Our target is a DUF1330 domain-containing protein from Gordonia sp.

Here is its sequence: MELCCLIWATQGNAEGATEYEDEVLALLPDYGGEVVARAIGPGLDDMPHETQFLRLPDQQSLDAYLGDPRRLELNDQREELIERTIVYPVRVTGHR

And here is the starting binder, a nanobody, numbered sequentially along its chain: EVQLVESGGGLVQAGGSLRLSCVASGIDISRQMMAWYRQPPGNERDWVATIFGGSTDYADSVKGRFTVSRDNAKNTLYLQMNSLEPEDTATYYCWDYSNQIWGQGTLVTVSS

The two are predicted to dock like this:
Amino acid sequence: MELCCLIWATQGNAEGATEYEDEVLALLPDYGGEVVARAIGPGLDDMPHETQFLRLPDQQSLDAYLGDPRRLELNDQREELIERTIVYPVRVTGHR
Amino acid sequence: EVQLVESGGGLVQAGGSLRLSCVASGIDISRQMMAWYRQPPGNERDWVATIFGGSTDYADSVKGRFTVSRDNAKNTLYLQMNSLEPEDTATYYCWDYSNQIWGQGTLVTVSS
């Protein structure tokens, strides 16, 4: 399954939000997941700071990733650093 | 400020039907990837169904029996459960993937 994630950092926290995302995305391989592509932009008000395309084997892998205790331990940081997230299913195609 | 409140659970005999509701506040569910999950007694939380836009997907164990839908005017997610089996006994939760928020759950008990 493939997901698009759009992420807006809280004001003044673009770097912290990227570091938080670094930590949680590093867990994906433990669940057979991967970051297909990740774009980090300037984080303007109406544009996301990050756009991520993720791939996981199935719904069970996504559930396990979201419930990982290492992710749950970061919830307070997420609340401070992340203003908004949008997540939706996609089909990632070739980039040529 | 985002809240999800499930309701509609109860005791039902096998073969029966229930409709669960999840009323959302602080978000517009028409723009969210939303799901139903269930936690059987003594077990981990399992995915049941997902809805995004006009697209739905279901766990194999509930396909053809359960239907996820929404009423955008009421900001409410539904799970219609038909042909219930004792194995469907669980606490049912709605989930918002974007805000990573659960509701408090509603208990469904299916007796044989």

Every structure and binding outcome here is a computer prediction, and none has been measured in the laboratory.

We begin with two binder mutations, p.Gln32His in the CDR1 loop and p.Gly53Leu in CDR2. Neither original residue keeps steady contact with the target. Carrying both, the binder forms a predicted interaction stronger than that of the starting design, so this variant becomes the current lead. The new residues make no steady contact either, so contacts do not explain the gain. An effect on loop shape is possible, but we cannot credit either mutation alone.

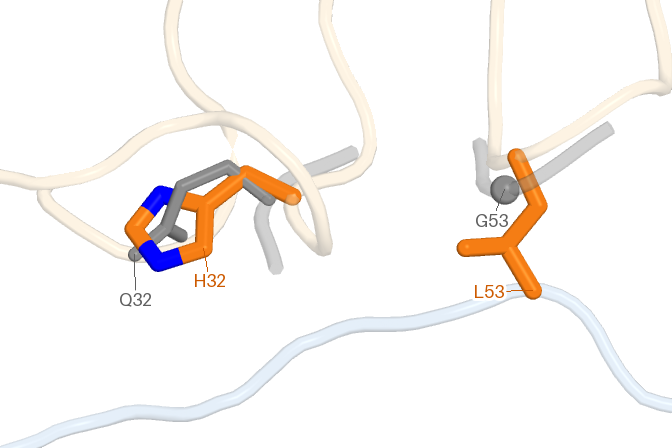
The binder mutations p.Gln32His and p.Gly53Leu, with old side chains in gray and new ones in orange; target residues, otherwise blue, are too distant to appear. Each close-up shows one of several predicted models, with close polar atoms joined by dashes; the text goes by what most predictions agree on, which may be fewer bonds.

Next come p.Phe52Asn in CDR2 and p.Ser98Met in CDR3. The binder's Phe52 rests against target Tyr88 and Pro89, while its Ser98 hydrogen-bonds to the backbone of Val87 on that same target strand. Given this pair, we would expect greatly diminished binding, and the current lead stays. The variant cannot be placed reliably on the target. Losing an aromatic ring, losing a hydroxyl, or both could be responsible.

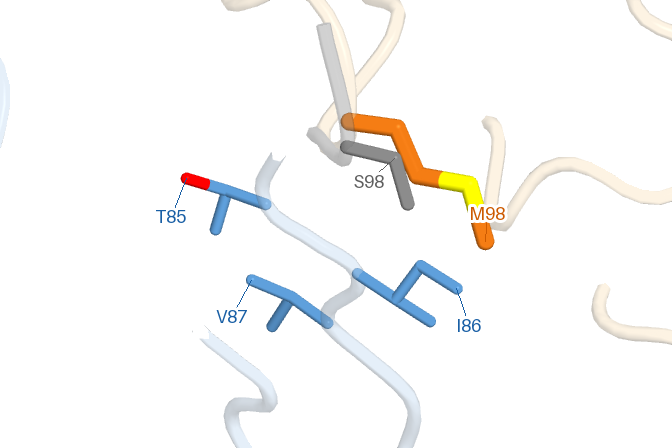
The binder's p.Ser98Met beside target Thr85, Ile86 and Val87.

Now take p.Met33Trp in CDR1 with p.Gly54Ser in CDR2. Binder Met33 lies against target Leu3, Tyr88 and Pro89, whereas binder Gly54 has no lasting contact. The predicted effect is favorable for binding, and both mutations are carried forward. Trp33 keeps methionine's partners and adds target Met1, Leu62 and Val87, while Ser54 stays out of contact. Elsewhere, binder Tyr97 loses its packing against target Leu62, as does binder Gln100 against target Arg78. The broad indole ring plausibly covers this largely nonpolar patch more fully, although its contribution is not separated from the serine's.

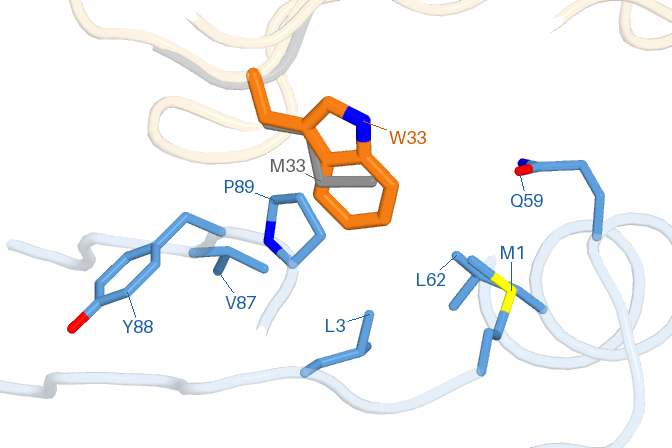
The binder's p.Met33Trp among target Met1, Leu3, Leu62, Val87, Tyr88 and Pro89.

Consider p.Phe52Tyr with p.Tyr97Trp. Binder Phe52 contacts target Tyr88 and Pro89. Binder Tyr97, in CDR3, spans helix and strand on the target, hydrogen-bonding to Gln59 and leaning on Leu66 and Val87. Modelled in complex with the target, this variant seems a much weaker binder and is dropped. No dependable binding arrangement emerges. Both replacements are aromatic but larger, which suggests that aromatic character alone is not enough at one or both sites.

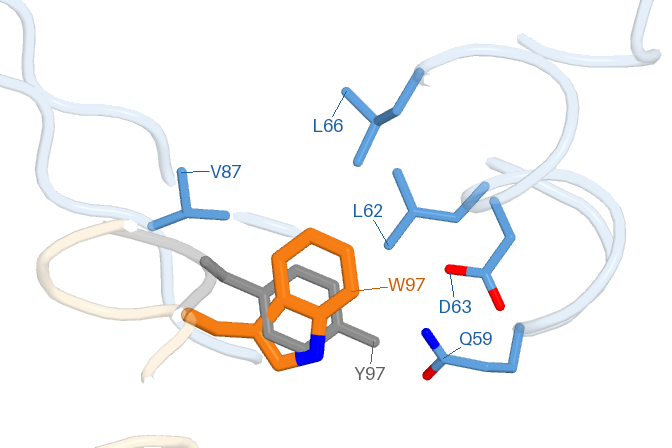
The binder's p.Tyr97Trp with target Gln59, Leu62, Asp63, Leu66 and Val87.

Here is a single mutation, p.Ser98Glu. In the current lead, this serine touches target Ile86 and bonds to the backbone of target Val87. Relative to that lead, predicted binding deteriorates sharply, so serine stays. The complex is too uncertain for us to read new contacts. A long, charged side chain probably cannot stand in for a small hydroxyl so close to the target's backbone.

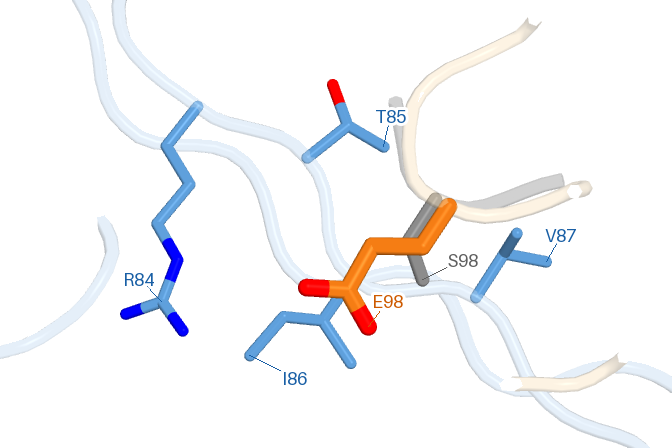
The binder's p.Ser98Glu alongside target Arg84, Thr85, Ile86 and Val87.

Another variant combines p.Phe52Gly and p.Ser98Gln. The phenylalanine meets target Tyr88 and Pro89, and the serine meets target Ile86 and the Val87 backbone. Versus the current lead, the variant is predicted to bind far worse and is set aside. It finds no convincing position on the target. Both mutations alter contacts with the same strand, so either could have loosened the binder's hold.

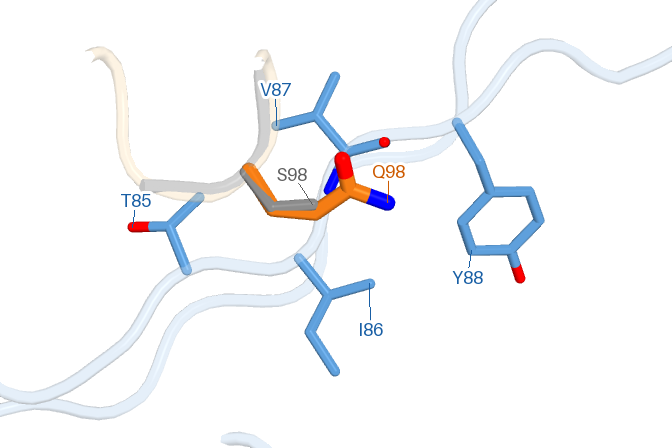
The binder's p.Ser98Gln, with the variant superimposed on the earlier design's pose, near target Thr85, Ile86, Val87 and Tyr88.

We move along CDR3 to p.Gln100Pro. The binder's glutamine only grazes target Arg71, Arg78 and Thr85. Carrying proline, the binder forms a computed interaction stronger than that of the current lead, and this variant takes over. Pro100 settles against Arg78, on a target helix. Its compact ring may offer better packing than the flexible glutamine, and it may also steady the loop by restricting the backbone.

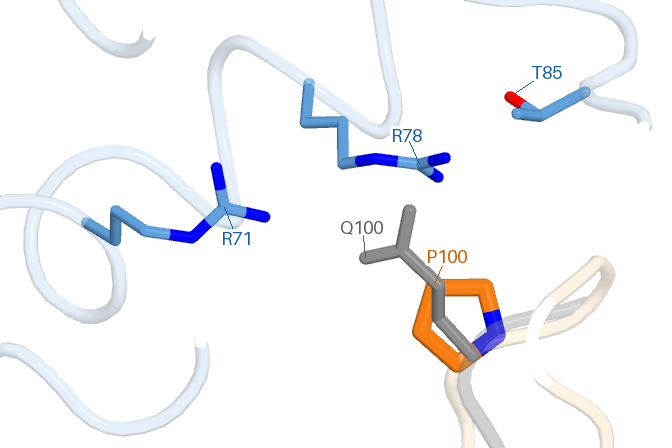
The binder's p.Gln100Pro with target Arg71, Arg78 and Thr85.

What about p.Phe52Leu on its own? The ring being replaced sits against target Tyr88 and Pro89. Given this mutation, binding is expected to be much diminished, so we keep phenylalanine. Leu52 still reaches target Pro89 but loses Tyr88. Hydrophobicity alone appears insufficient, perhaps because a branched side chain cannot reproduce the ring's fit against the target's tyrosine.

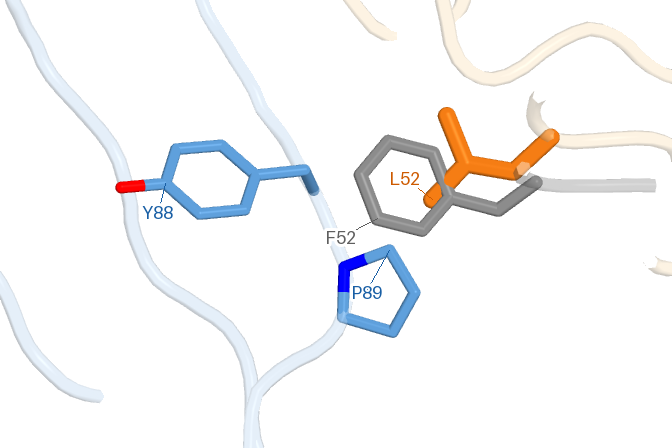
The binder's p.Phe52Leu next to target Tyr88 and Pro89.

Now p.Phe52Ile comes with p.Tyr97Leu. The old phenylalanine contacts target Tyr88 and Pro89, and the old tyrosine engages target Gln59, Leu66 and Val87. The computed effect is strongly unfavorable for binding, and the current lead stands. There is no trustworthy pose to inspect. Smaller aliphatic side chains may leave gaps, and leucine has no hydroxyl to offer target Gln59, but we cannot apportion the loss.

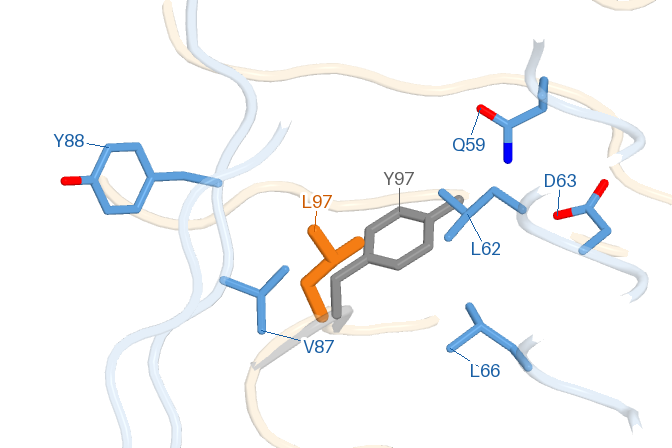
The binder's p.Tyr97Leu, with the variant overlaid on the earlier design's pose, among target Gln59, Leu62, Asp63, Leu66, Val87 and Tyr88.

We then see p.Ser98Gln by itself, replacing the serine that bonds to the backbone of target Val87. Modelled with the target, this variant appears to be a far weaker binder and is not kept. Gln98 touches target Ile86, but the backbone bond is gone. Binder Tyr97 also loses target Val87, and binder Pro100 loses target Arg78. The longer side chain seems to unseat its CDR3 neighbors, despite being polar like serine.

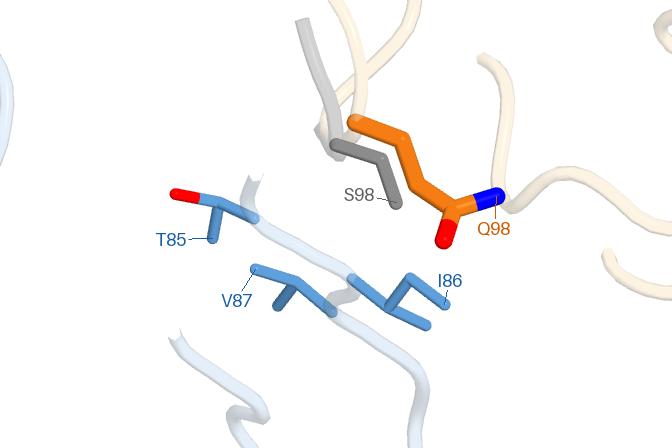
The binder's p.Ser98Gln beside target Thr85, Ile86 and Val87.

Next, p.Phe52Gly appears alone, at the residue that contacts target Tyr88 and Pro89. Relative to the current lead, modelled binding deteriorates greatly, and the mutation is discarded. Gly52 holds no steady contact, and the binder shifts. Its Trp33 loses target Met1 and Val87, and its framework Tyr37 loses a hydrogen bond to target Asp63. Binder Tyr37, Glu44 and Tyr97 pick up target Gln59, Gln60 and Leu3, respectively, evidently without compensating. The phenyl ring may therefore help position the whole binder.

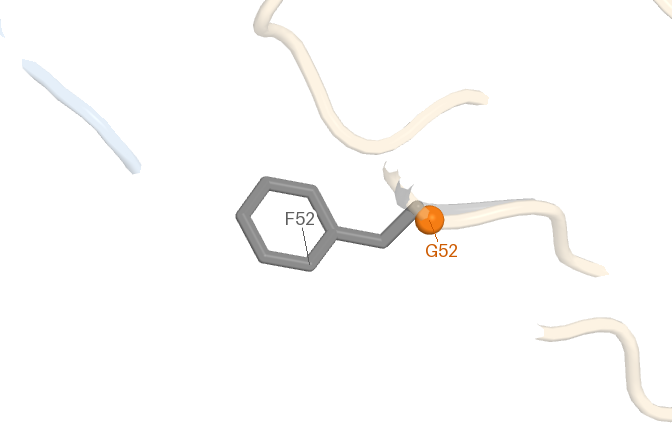
The binder's p.Phe52Gly, with the old binder superimposed on the new pose and no target residue near enough to draw.

Let us pair p.Thr50Val in CDR2 with p.Tyr97Pro. The threonine just brushes target Gln59, while the tyrosine bonds to that residue and contacts target Leu66 and Val87. Versus the current lead, this variant is expected to bind much worse, so neither mutation stays. Its placement on the target is unresolved. Proline removes both ring and hydroxyl and could distort CDR3, though valine may also contribute.

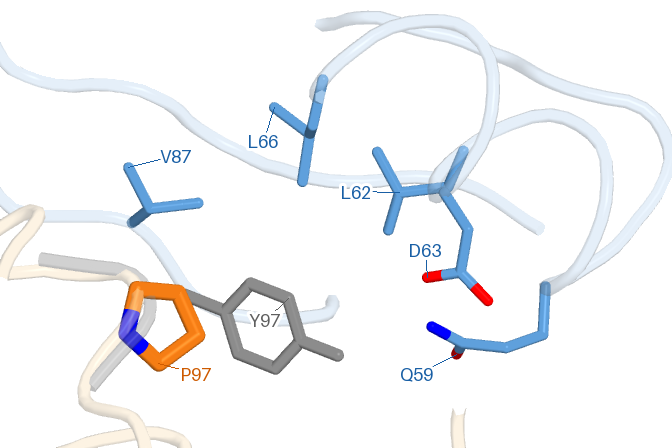
The binder's p.Tyr97Pro, with the variant placed on the earlier design's pose, near target Gln59, Leu62, Asp63, Leu66 and Val87.

With p.Tyr97Ser, only the tyrosine linking target Gln59, Leu66 and Val87 changes. Carrying serine here, the binder forms a predicted interaction far weaker than that of the current lead, which we retain. Ser97 touches target Val87 and bonds to its backbone, but no longer reaches target Gln59 or Leu66. Binder Ser98 loses its own bond to that backbone, and binder Tyr37 and Pro100 lose their respective bond to target Asp63 and packing against target Arg78. New contacts do form: binder Trp33 meets target Gln59, and the backbones of binder Arg45 and Trp47 bond to target Gln60. They apparently cannot replace the tyrosine's bridge between helix and strand.

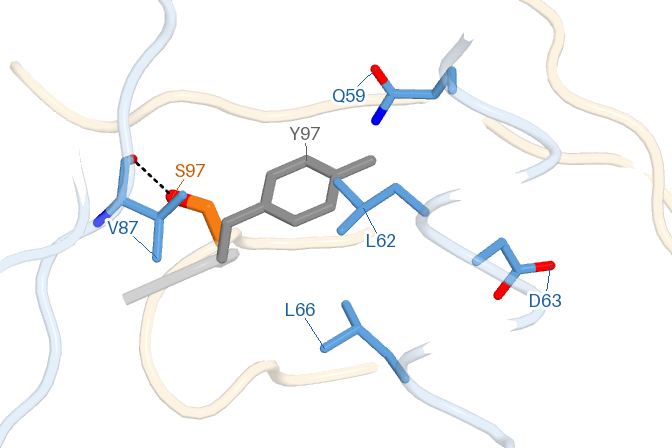
The binder's p.Tyr97Ser with target Gln59, Leu62, Asp63, Leu66 and Val87.

Now consider p.Trp33Ile with p.Tyr97Trp. Binder Trp33 covers target Met1, Val87, Tyr88 and Pro89, and binder Tyr97 meets target Gln59, Leu66 and Val87. Given these mutations, we would expect severely diminished binding, and the current lead is unchanged. No reliable complex is obtained. Isoleucine may cover too little surface, and tryptophan may fit poorly in tyrosine's place, but this variant cannot distinguish the two.

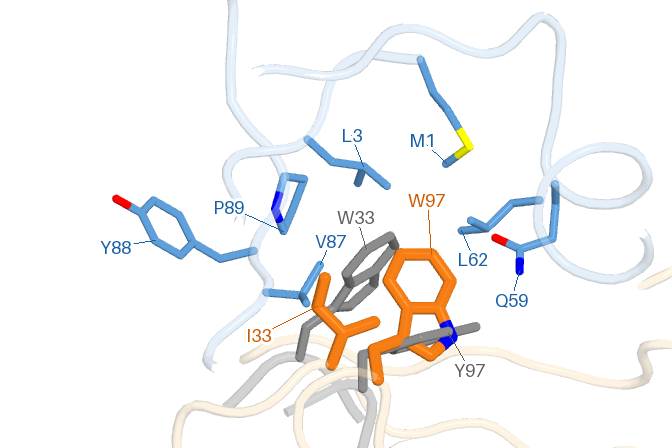
The binder's p.Tyr97Trp and p.Trp33Ile among target Met1, Leu3, Gln59, Leu62, Val87, Tyr88 and Pro89.

Within CDR2, we have p.Thr50Leu with p.Phe52Tyr. The threonine lightly touches target Gln59, and the phenylalanine lies on target Tyr88 and Pro89. The predicted effect is highly unfavorable for binding, so the pair is dropped. Leu50 now rests against target Gln59, and Tyr52 keeps both of the ring's partners, while binder Pro100 loses target Arg78. These contacts do not readily explain so large a decline.

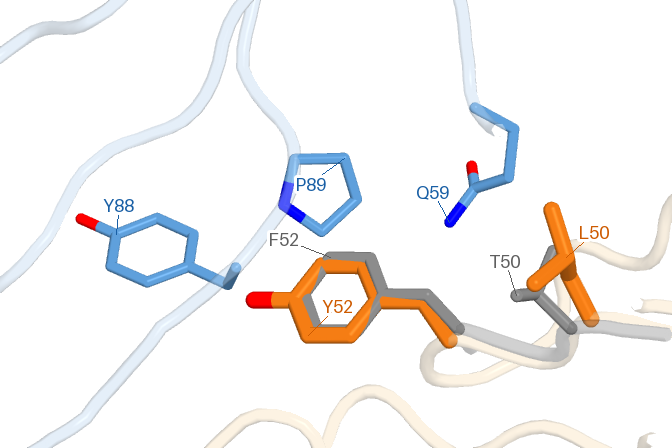
The binder's p.Phe52Tyr and p.Thr50Leu beside target Gln59, Tyr88 and Pro89.

Take p.Phe52Trp with p.Ser98Arg, replacing the ring on target Tyr88 and Pro89 and the hydroxyl bonded to target Val87. Modelled in complex, the variant looks a much weaker binder and goes no further. Its position is too doubtful to assign contacts. Both side chains grow, so crowding along the target strand is a reasonable guess.

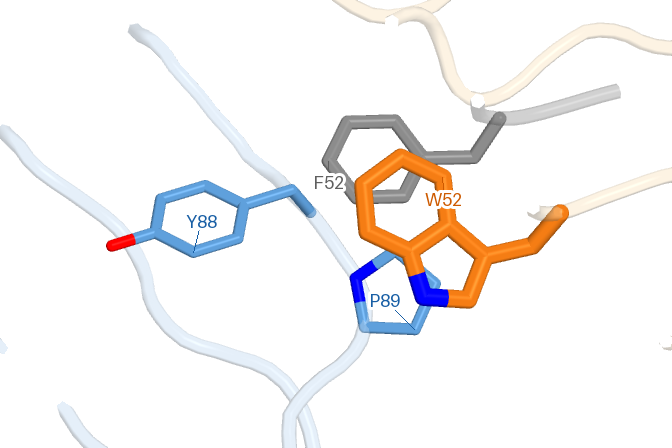
The binder's p.Phe52Trp with target Tyr88 and Pro89.

We turn to the neighboring mutations p.Tyr97Trp and p.Ser98Leu. The tyrosine bonds to target Gln59 and contacts Leu66 and Val87, while the serine bonds to the target's Val87 backbone. Relative to the current lead, computed binding deteriorates steeply, and neither is adopted. No credible binding geometry emerges. Both hydroxyls give way to bulkier groups, so lost hydrogen bonds or crowding could account for this.

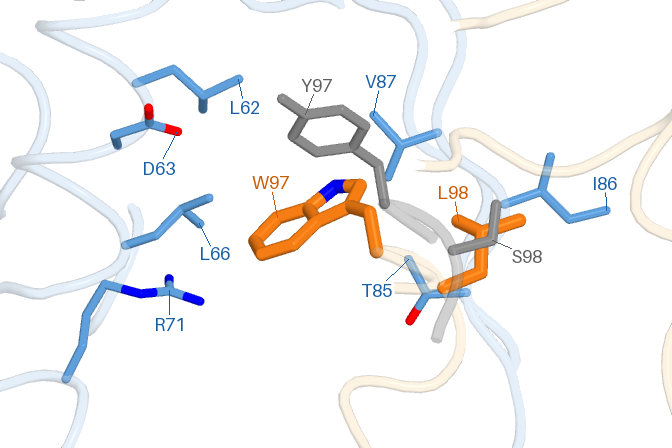
The binder's p.Tyr97Trp and p.Ser98Leu near target Leu62, Asp63, Leu66, Arg71, Thr85, Ile86 and Val87.

The best design overall therefore carries p.Gln32His, p.Met33Trp, p.Gly53Leu, p.Gly54Ser and p.Gln100Pro. It is predicted to bind far better than the starting nanobody, with moderate confidence in the modelled interface.

Here is its sequence: EVQLVESGGGLVQAGGSLRLSCVASGIDISRHWMAWYRQPPGNERDWVATIFLSSTDYADSVKGRFTVSRDNAKNTLYLQMNSLEPEDTATYYCWDYSNPIWGQGTLVTVSS

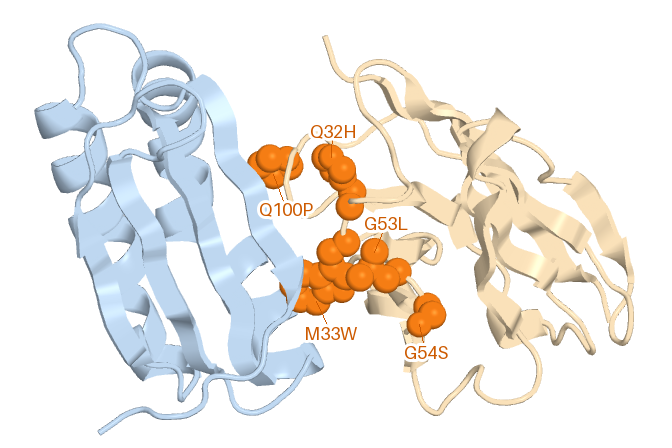
The whole final complex, with the target in pale blue, the binder in pale orange, and side chains that differ from the start as orange spheres.

So what does this target want from a binder? The predictions favor aromatic coverage of the target strand running through Val87, Tyr88 and Pro89, supplied by binder Trp33 and Phe52. Phenylalanine has the firmer evidence, since tryptophan is only ever changed alongside another residue. In CDR3, they favor Tyr97 to link that strand with target Gln59 and Leu66, a small Ser98 to bond to the strand's backbone, and Pro100 against target Arg78. The binder's framework Tyr37 and Trp47 contact target Asp63 and Gln59, respectively, though alternatives there are untested.

The predictions argue against shrinking the binder's Phe52 or Tyr97, or lengthening its Ser98. Every variant altering any of these three is predicted to bind far worse, including those with aromatic swaps, which appear only in pairs. The predicted gains come from keeping that core intact and changing the residues around it.